# Reshaping a minibinder against an XRE family regulator

The target is an XRE family transcriptional regulator from *Comamonas terrigena*, possibly a single domain of it. The site is mostly helical, with hydrophobic side chains bordered by polar and charged ones and a proline-containing loop near the N terminus.

Target sequence: MAAVPKVKPNPEVVLSKATLNAAMQLGLNNAELAKVLGISEPSISRIASGSRHIDPHSREGQTALILVRIFRALDLLVGGDSSARNAWMTSHNKVIASVPKAAIQTVPGLVHTIDYLDGMKGAA

The starting binder, 92 residues long: DEEEEDEDEEYIEEIMEIIEIFEELLKKSSAEDAPELERAIVLLEFLLILIYEYANNGDDDDDDDDDDEMIDFVLDLFDEIEDFFIKIIESQ

Modelled complex:
């Protein structure tokens, strides 16, 4: 039987999958992820089904890259503890001056969140 | 020339194969194991993003400190994920 043709995945496919999976791990629903990326919820559904991909060079692609970096930085901080990760995302953070889950739904808040997490890496 | 590109393709293919295995295991996994599999998949996808960005910035050899740190990070992450992969396979 011929193997299913494997198309070498391109950065768009990888970024799309990473963004959806990171959003799930950070506790974001589709409406929240849509706000993070600045696109519609139907667009999130198309990305999830594979009928659309996130272009890494687009504005939403650059935002998606930051979201995936936030997951990685937070994962390092909490050592893979999903309860601690969810608690961090939903608790008010004095330095960010907001709940991180809400903060990342705007570009300034998204940048503040990754900057905070990168600074915590040095505090460890 | 093409040899350097072939090495990156081999890493990408290996990582993609591991992701596919984890995705299939996720379909069969218990609610207790699912979060670890999902986390491993995100970390592998992040690793692929780093490899694509590293390859796409092809002239990064001129800043050797950043390149060495990136390579070391990728190798350490790959080793960590292999350990998770072995544990998951042995536990099914």
């Amino acid at each position: 039987m011929a193997a299913v043709p494997k198309v070498k995945p391109n950065p768009e496919v990888v970024l799309s999958k990473a963004t959806l999976n990171a959003a799930m791990q950070l506790g974001l629903n589709n409406a929240e992820l849509a706000k993070v990326l600045g696109i519609s919820e139907p667009s999130i559904s198309r990305i999830a089904s594979g009928s659309r991909h996130i272009d890494p060079h687009s504005r939403e692609g650059q935002t998606a890259l930051i979201l995936v970096r936030i997951f990685r930085a937070l994962d390092l901080l909490v050592g893979g503890d999903s309860s601690a990760r969810n608690a961090w995302m939903t608790s008010h953070n004095k330095v960010i001056a907001s709940v991180p889950k809400a903060a990342i739904q705007t570009v300034p808040g998204l940048v503040h969140t990754i900057d905070y997490l990168d600074g915590m890496k040095g505090a460890a | 020339d093409e040899e350097e590109e072939d090495e990156d393709e081999e890493y990408i293919e290996e990582i993609m194969e591991i992701i596919e295995i984890f995705e299939e295991l996720l379909k069969k996994s218990s609610a207790e194991d699912a979060p670890e599999l999902e986390r491993a998949i995100v970390l592998l996808e992040f690793l692929l993003i780093l490899i694509y960005e590293y390859a796409n910035n092809g002239d990064d050899d001129d800043d050797d400190d950043d390149d060495d740190e990136m390579i070391d990070f990728v190798l350490d992450l790959f080793d960590e994920i292999e350990d998770f992969f072995i544990k998951i396979i042995e536990s099914q």

Its second helix lies along the site, flanked by contacts from the first and third. All structures and binding changes here come from a computational model, and none is measured. Each trial makes replacements in the binder's parent sequence, meaning the best design so far.

## Trial 1: E17A/F46L/Y52R

Applied to the parent sequence, E17A/F46L/Y52R is predicted to disfavor binding. Binder F46 had rested on target V68, R69 and R72, and Y52 on target P9 through V14, while E17 only grazed the target. The variant cannot be placed reliably. Losing both rings, and bringing a charge to a largely nonpolar patch, may explain that.

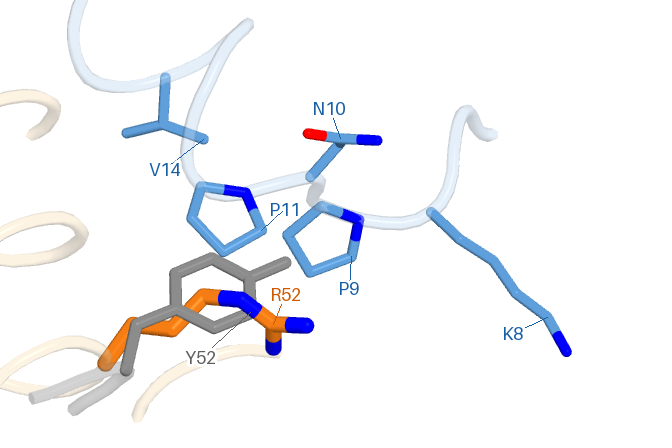
Y52R near target P9, P11 and V14, with the old side chain gray, the new one orange and target residues blue. Each close-up shows one of several predicted models, with close polar atoms joined by dashes; a bond that most other predictions lack is treated as absent in the text.

## Trial 2: F46Y/Y52F

The model rates F46Y/Y52F as probably tighter than the parent sequence. Binder Y46 keeps the same partners, while F52 gives up a hydrogen bond to the backbone of target P9 and settles on P11. Both positions stay aromatic, but the contacts do not explain the gain. Both replacements carry forward.

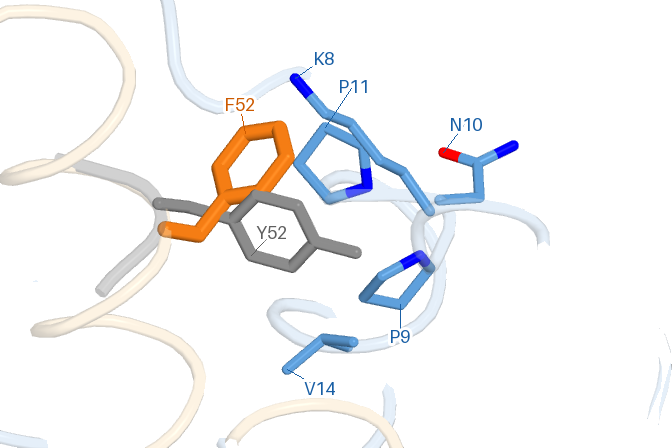
Y52F beside target P9, N10, P11 and V14.

## Trial 3: L43F/F73D/L77W

L43F/F73D/L77W seems, in the model, to disfavor complex formation. Binder L43 had touched target F71, with F73 against target R72 and L77 just reaching it. No dependable pose emerges. Aspartate might pair with arginine, but removing a ring while enlarging two leucines could disturb local packing.

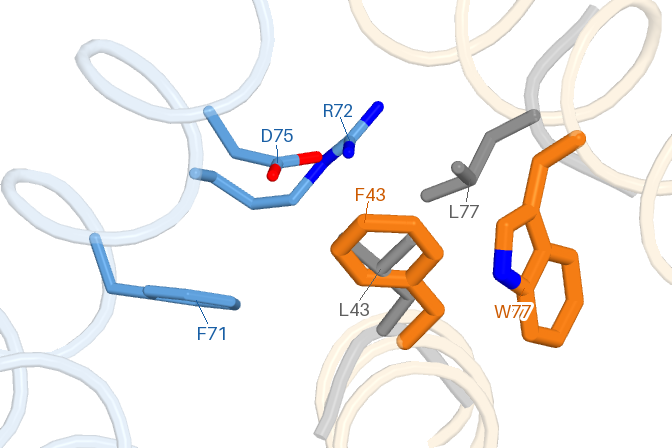
L43F and L77W near target F71, R72 and D75.

## Trial 4: R39Y/L43M

In the R39Y/L43M variant, the predicted hold on the target is much weaker, with no trustworthy pose. Tyrosine cannot reproduce the salt bridge from binder R39 to target D75, a plausible cause, although the residue facing target F71 changes too.

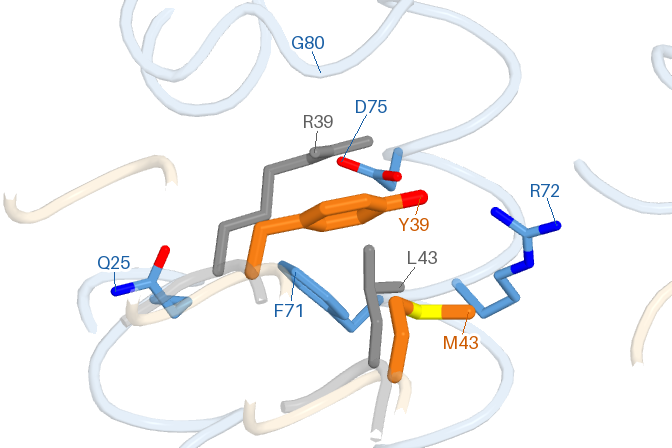
R39Y and L43M, overlaid on the earlier design's pose, near target F71, D75 and G80.

## Trial 5: E38N/V42L

Given E38N/V42L, the model expects improved binding. Binder L42 keeps valine's contacts with target N21, A22 and F71 and extends to A18 and Q25, suggesting a better-filled hollow. Position 38 trades its hydrogen bond to target Q25 for a backbone-mediated one with N21, and lies against M24. Binder E45 loses its own bond to N21. The pair is kept.

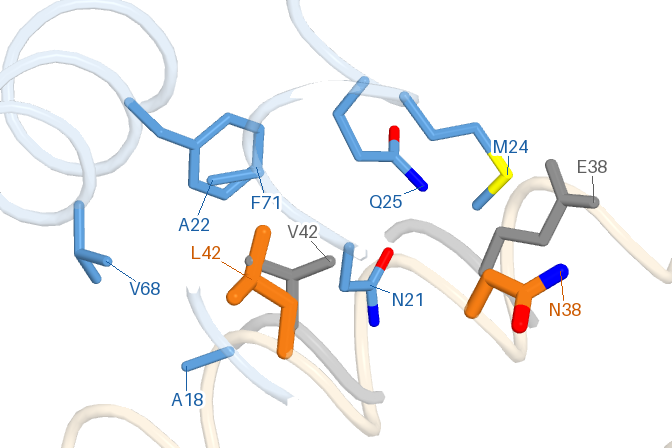
V42L and E38N among target A18, N21, A22, M24, Q25 and F71.

## Trial 6: D1S/L47A

D1S/L47A is predicted to favor binding. Neither position makes a lasting target contact before or after, so the interface offers no explanation. Both enter the parent sequence.

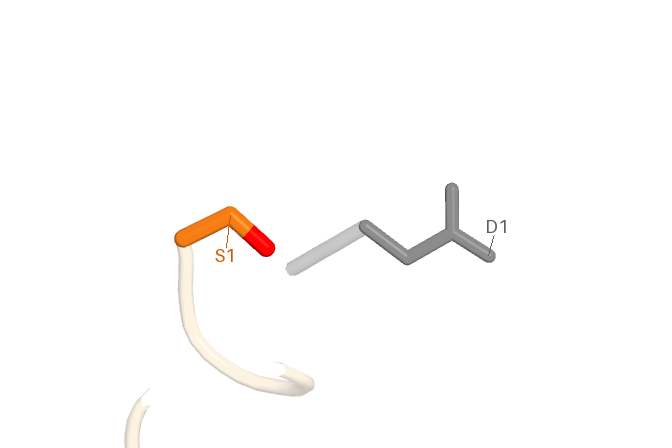
D1S, with the old binder overlaid on the new pose and no target residue near enough to draw.

## Trial 7: I49L/D64E

I49L/D64E is probably indistinguishable from the parent sequence in predicted affinity. Leucine extends binder position 49 from target L15 to V14 and L65, while position 64 stays off the interface. Binder E9 picks up target K6, but E80 loses a salt bridge to target R72, so the changes may cancel. The parent stands.

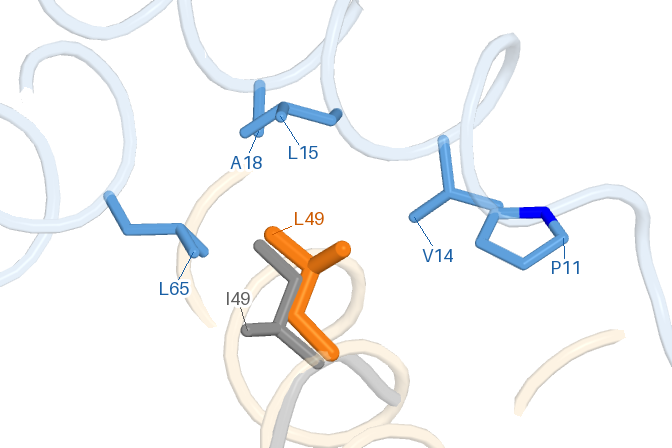
I49L facing target V14, L15 and L65.

## Trial 8: I21L/R39Q

Relative to the parent sequence, I21L/R39Q appears to disfavor the modelled complex. Binder position 21 has no steady target contact. Q39 hydrogen-bonds to target D75 but gives up the salt bridge and the packing on D75 and G80. That seems to cost more than is gained by removing a positive charge near target R85.

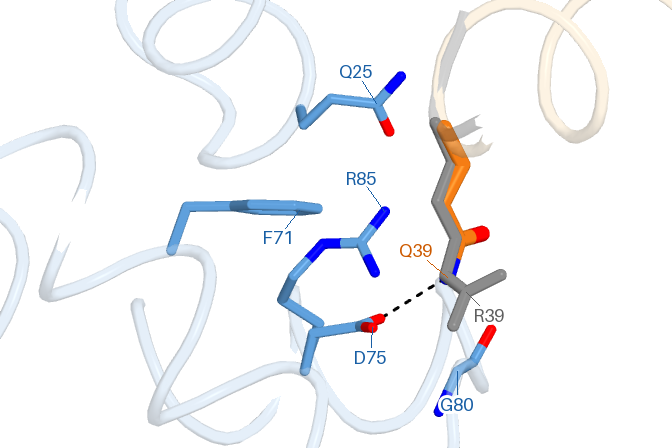
R39Q near target D75, G80 and R85.

## Trial 9: M16T/E20K

With M16T/E20K, the computed hold on the target is essentially unchanged. The shorter T16 only brushes target P9, where methionine had packed, and binder position 20 stays out of contact. This edge appears tolerant, and neither replacement is kept.

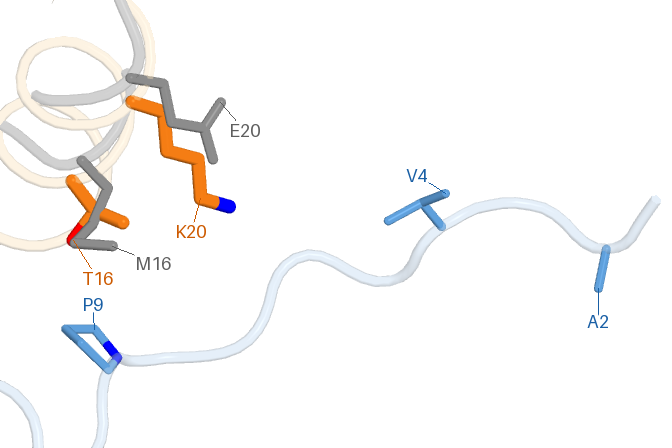
M16T and E20K with target A2, V4 and P9.

## Trial 10: L48W/F52Y

For L48W/F52Y, the model expects largely unaltered binding. Binder W48 spreads from target V14 onto P9, N10 and P11, but position 52, which had covered P9, P11 and V14, retains only P11. Binder I12 also leaves P9, while E45 and I49 gain V14. The larger ring may mostly redistribute the packing, and the parent stays.

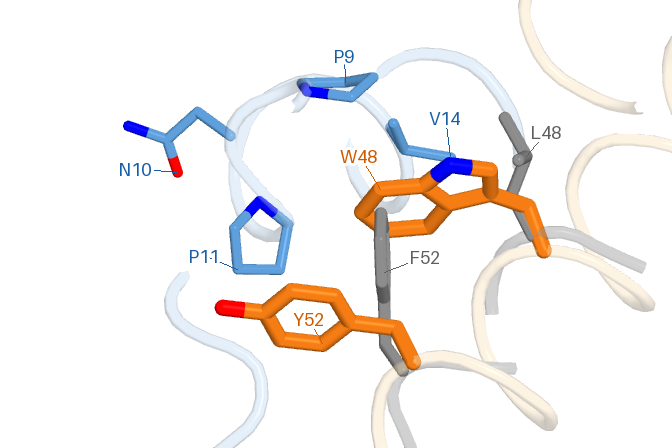
L48W and F52Y over target P9, N10, P11 and V14.

## Trial 11: I49L/D79E/I81S

Applied to the parent sequence, I49L/D79E/I81S favors predicted binding. Binder L49 again reaches target V14, L15 and L65, although L43 and E80 lose contact with target R72. Positions 79 and 81 make no steady contact, yet I49L brought no gain in trial 7, so they may contribute indirectly. All three carry forward.

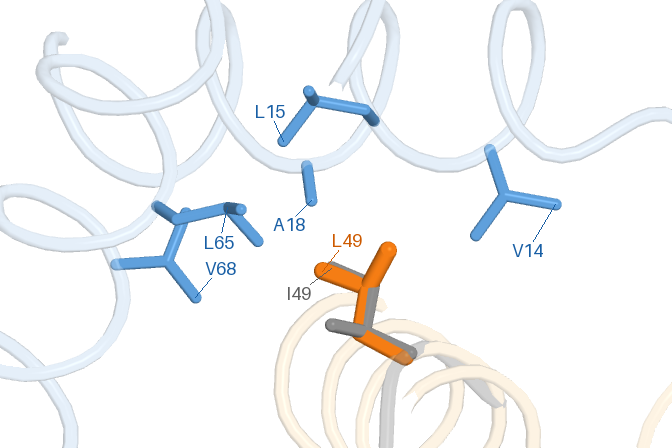
I49L against target V14, L15 and L65.

## Trial 12: P35L/R39Q/L42V

The model flags P35L/R39Q/L42V as probably far looser than the parent sequence, and finds no reliable pose. Binder P35 had made a backbone hydrogen bond with target Q25, R39 had paired with D75, and L42 had filled the space around A22 and F71. Disturbing these neighboring anchors together may unseat this end of the helix.

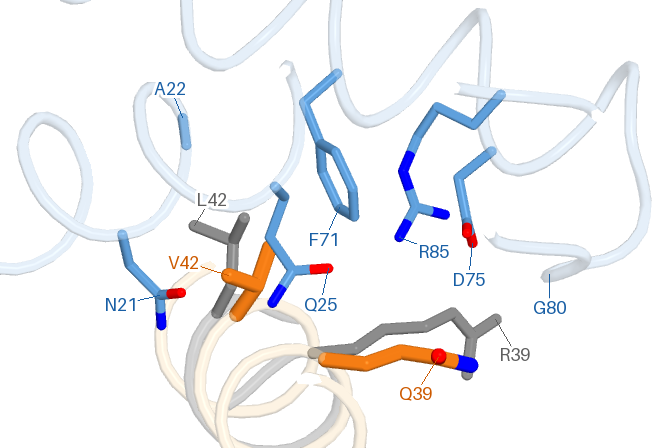
R39Q and L42V, overlaid on the earlier design's pose, near target A22, Q25, F71 and D75.

## Trial 13: E5Q/L49I

E5Q/L49I seems to disfavor complex formation in the model. Binder position 5 is off the interface, while I49 retreats to target L15, releasing V14 and L65. Leucine branches farther from the backbone and appears to fit this patch better, though it is never tested alone.

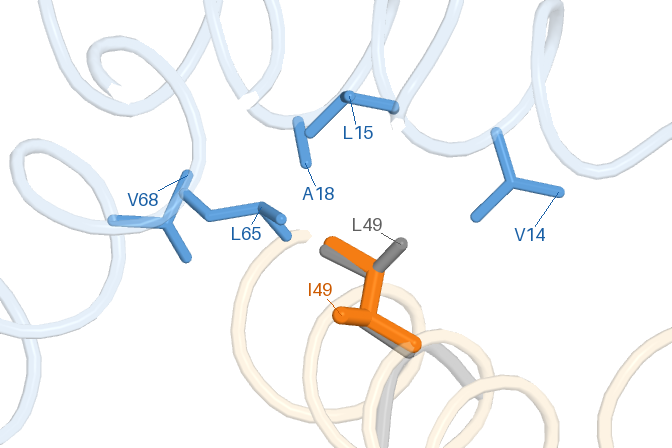
L49I near target V14, L15 and L65.

## Trial 14: E9A/I12V

In the E9A/I12V variant, the predicted grip is about the same. Binder V12 still rests on target P9, and position 9 merely shifts a glancing contact from target V7 to K6. Little seems to depend on the trimmed atoms, and the parent is retained.

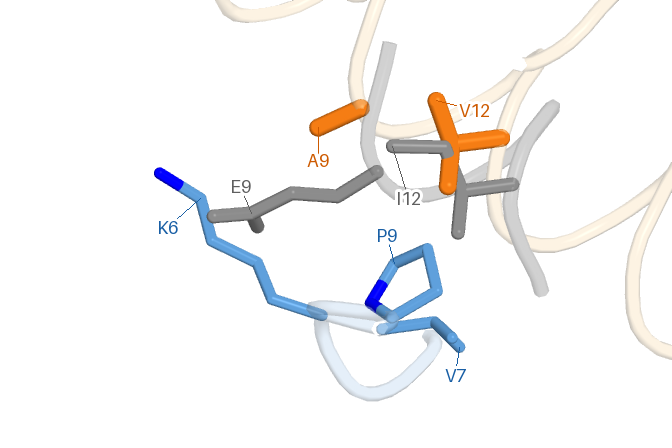
I12V and E9A beside target K6, V7 and P9.

## Trial 15: R39K/F52W

Given R39K/F52W, the model expects greatly diminished binding. Binder K39 keeps the salt bridge to target D75 and adds contact with F71, while W52 keeps phenylalanine's partners. Binder P35 and L42 both lose target Q25, although L43 and E80 regain R72. A shift in the helix's seating is possible, but the contacts hardly account for so large a loss.

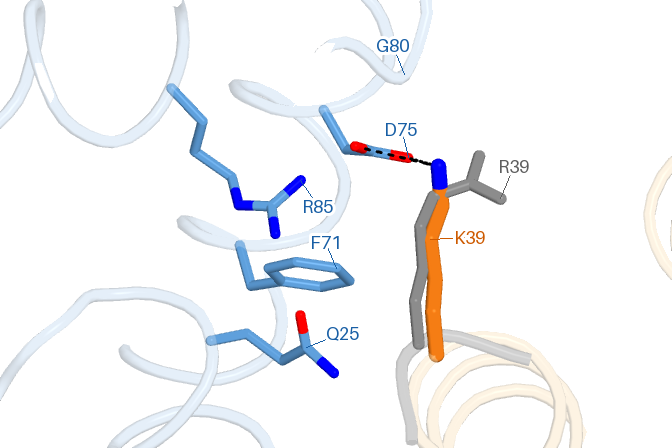
R39K near target Q25, F71, D75 and R85.

## Trial 16: E5P/P35S

E5P/P35S is predicted to be binding-neutral. Binder position 5 remains out of contact, and S35 preserves the hydrogen bond to target Q25, as suits a bond made through the backbone. The parent is unchanged.

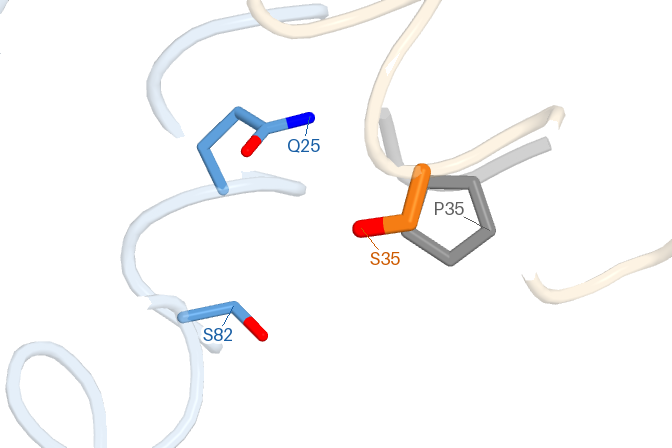
P35S with target Q25 and S82.

## Trial 17: E45Q/Y46F

E45Q/Y46F probably matches the parent sequence in computed affinity. Binder Q45 still lies on target K17 and A18 but loses the hydrogen bond to the A18 backbone, and E23 loses its salt bridge to K17. F46 covers target V68 and R72 as tyrosine did, so the hydroxyl looks dispensable. Neither replacement is adopted.

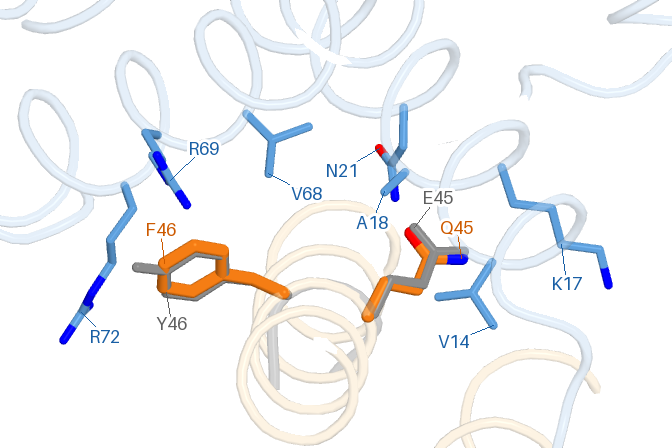
E45Q and Y46F near target K17, A18, V68 and R72.

## Trial 18: N38E/Y46F

Relative to the parent sequence, N38E/Y46F seems to strongly disfavor the modelled complex. Binder E38 keeps asparagine's contacts with target N21 and M24, and F46 adds target R69, so the contacts do not explain the drop. Since Y46F was tolerated in trial 17, suspicion falls on E38, perhaps because its charge is costly to shield from water.

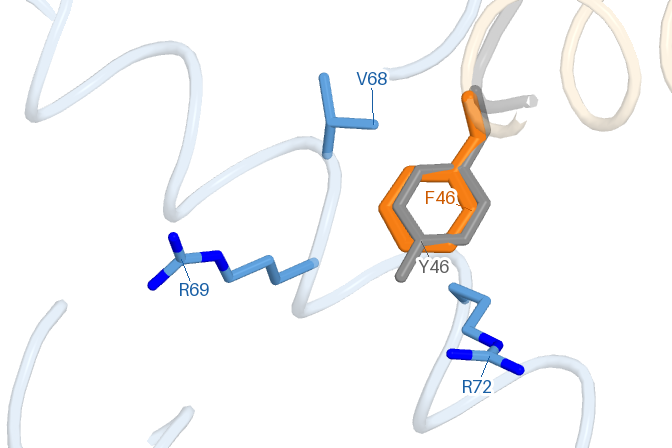
Y46F against target V68, R69 and R72.

## What this target wants

The best design comes from trial 11 and carries D1S/E38N/V42L/F46Y/L47A/I49L/Y52F/D79E/I81S. It has a confidently modelled interface and is predicted to bind far better than the start.

Final sequence: SEEEEDEDEEYIEEIMEIIEIFEELLKKSSAEDAPELNRAILLLEYALLLIFEYANNGDDDDDDDDDDEMIDFVLDLFEESEDFFIKIIESQ

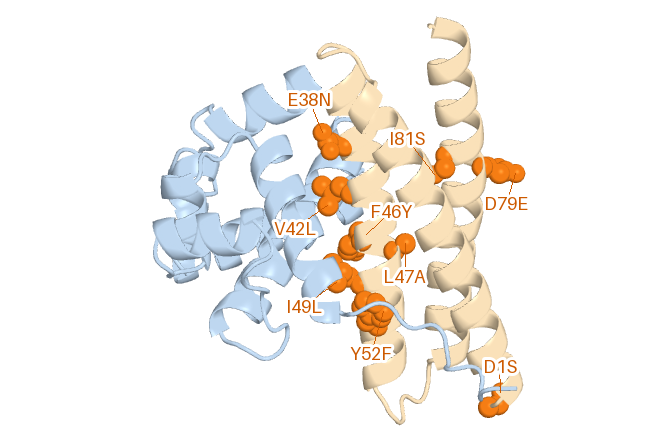
The whole final complex, with the target pale blue, the binder pale orange and side chains that differ from the start as orange spheres.

The predictions favor a second helix with a hydrophobic face and polar anchors at one end. On the binder, they favor leucine at 42 against target A18, A22 and F71, and leucine at 49 against target V14, L15 and L65. Position 46 suits either tyrosine or phenylalanine over target V68 and R72, while F52, beside L48, covers the target's P9, P11 and V14 patch. At the polar end, they favor neutral asparagine at 38 by target N21 and M24, and arginine at 39 paired with target D75. Binder positions 9, 12, 16, 35 and 45 look more forgiving.

The predictions argue against replacing binder R39, even with lysine, and against glutamate at 38 or β-branched residues at 42 and 49. Variants that remove the rings at 46 and 52 or at 73, or put tryptophan at 52, also fare poorly. Because replacements always came in groups, each of these preferences is an inference, and additional contacts alone do not ensure better predicted binding.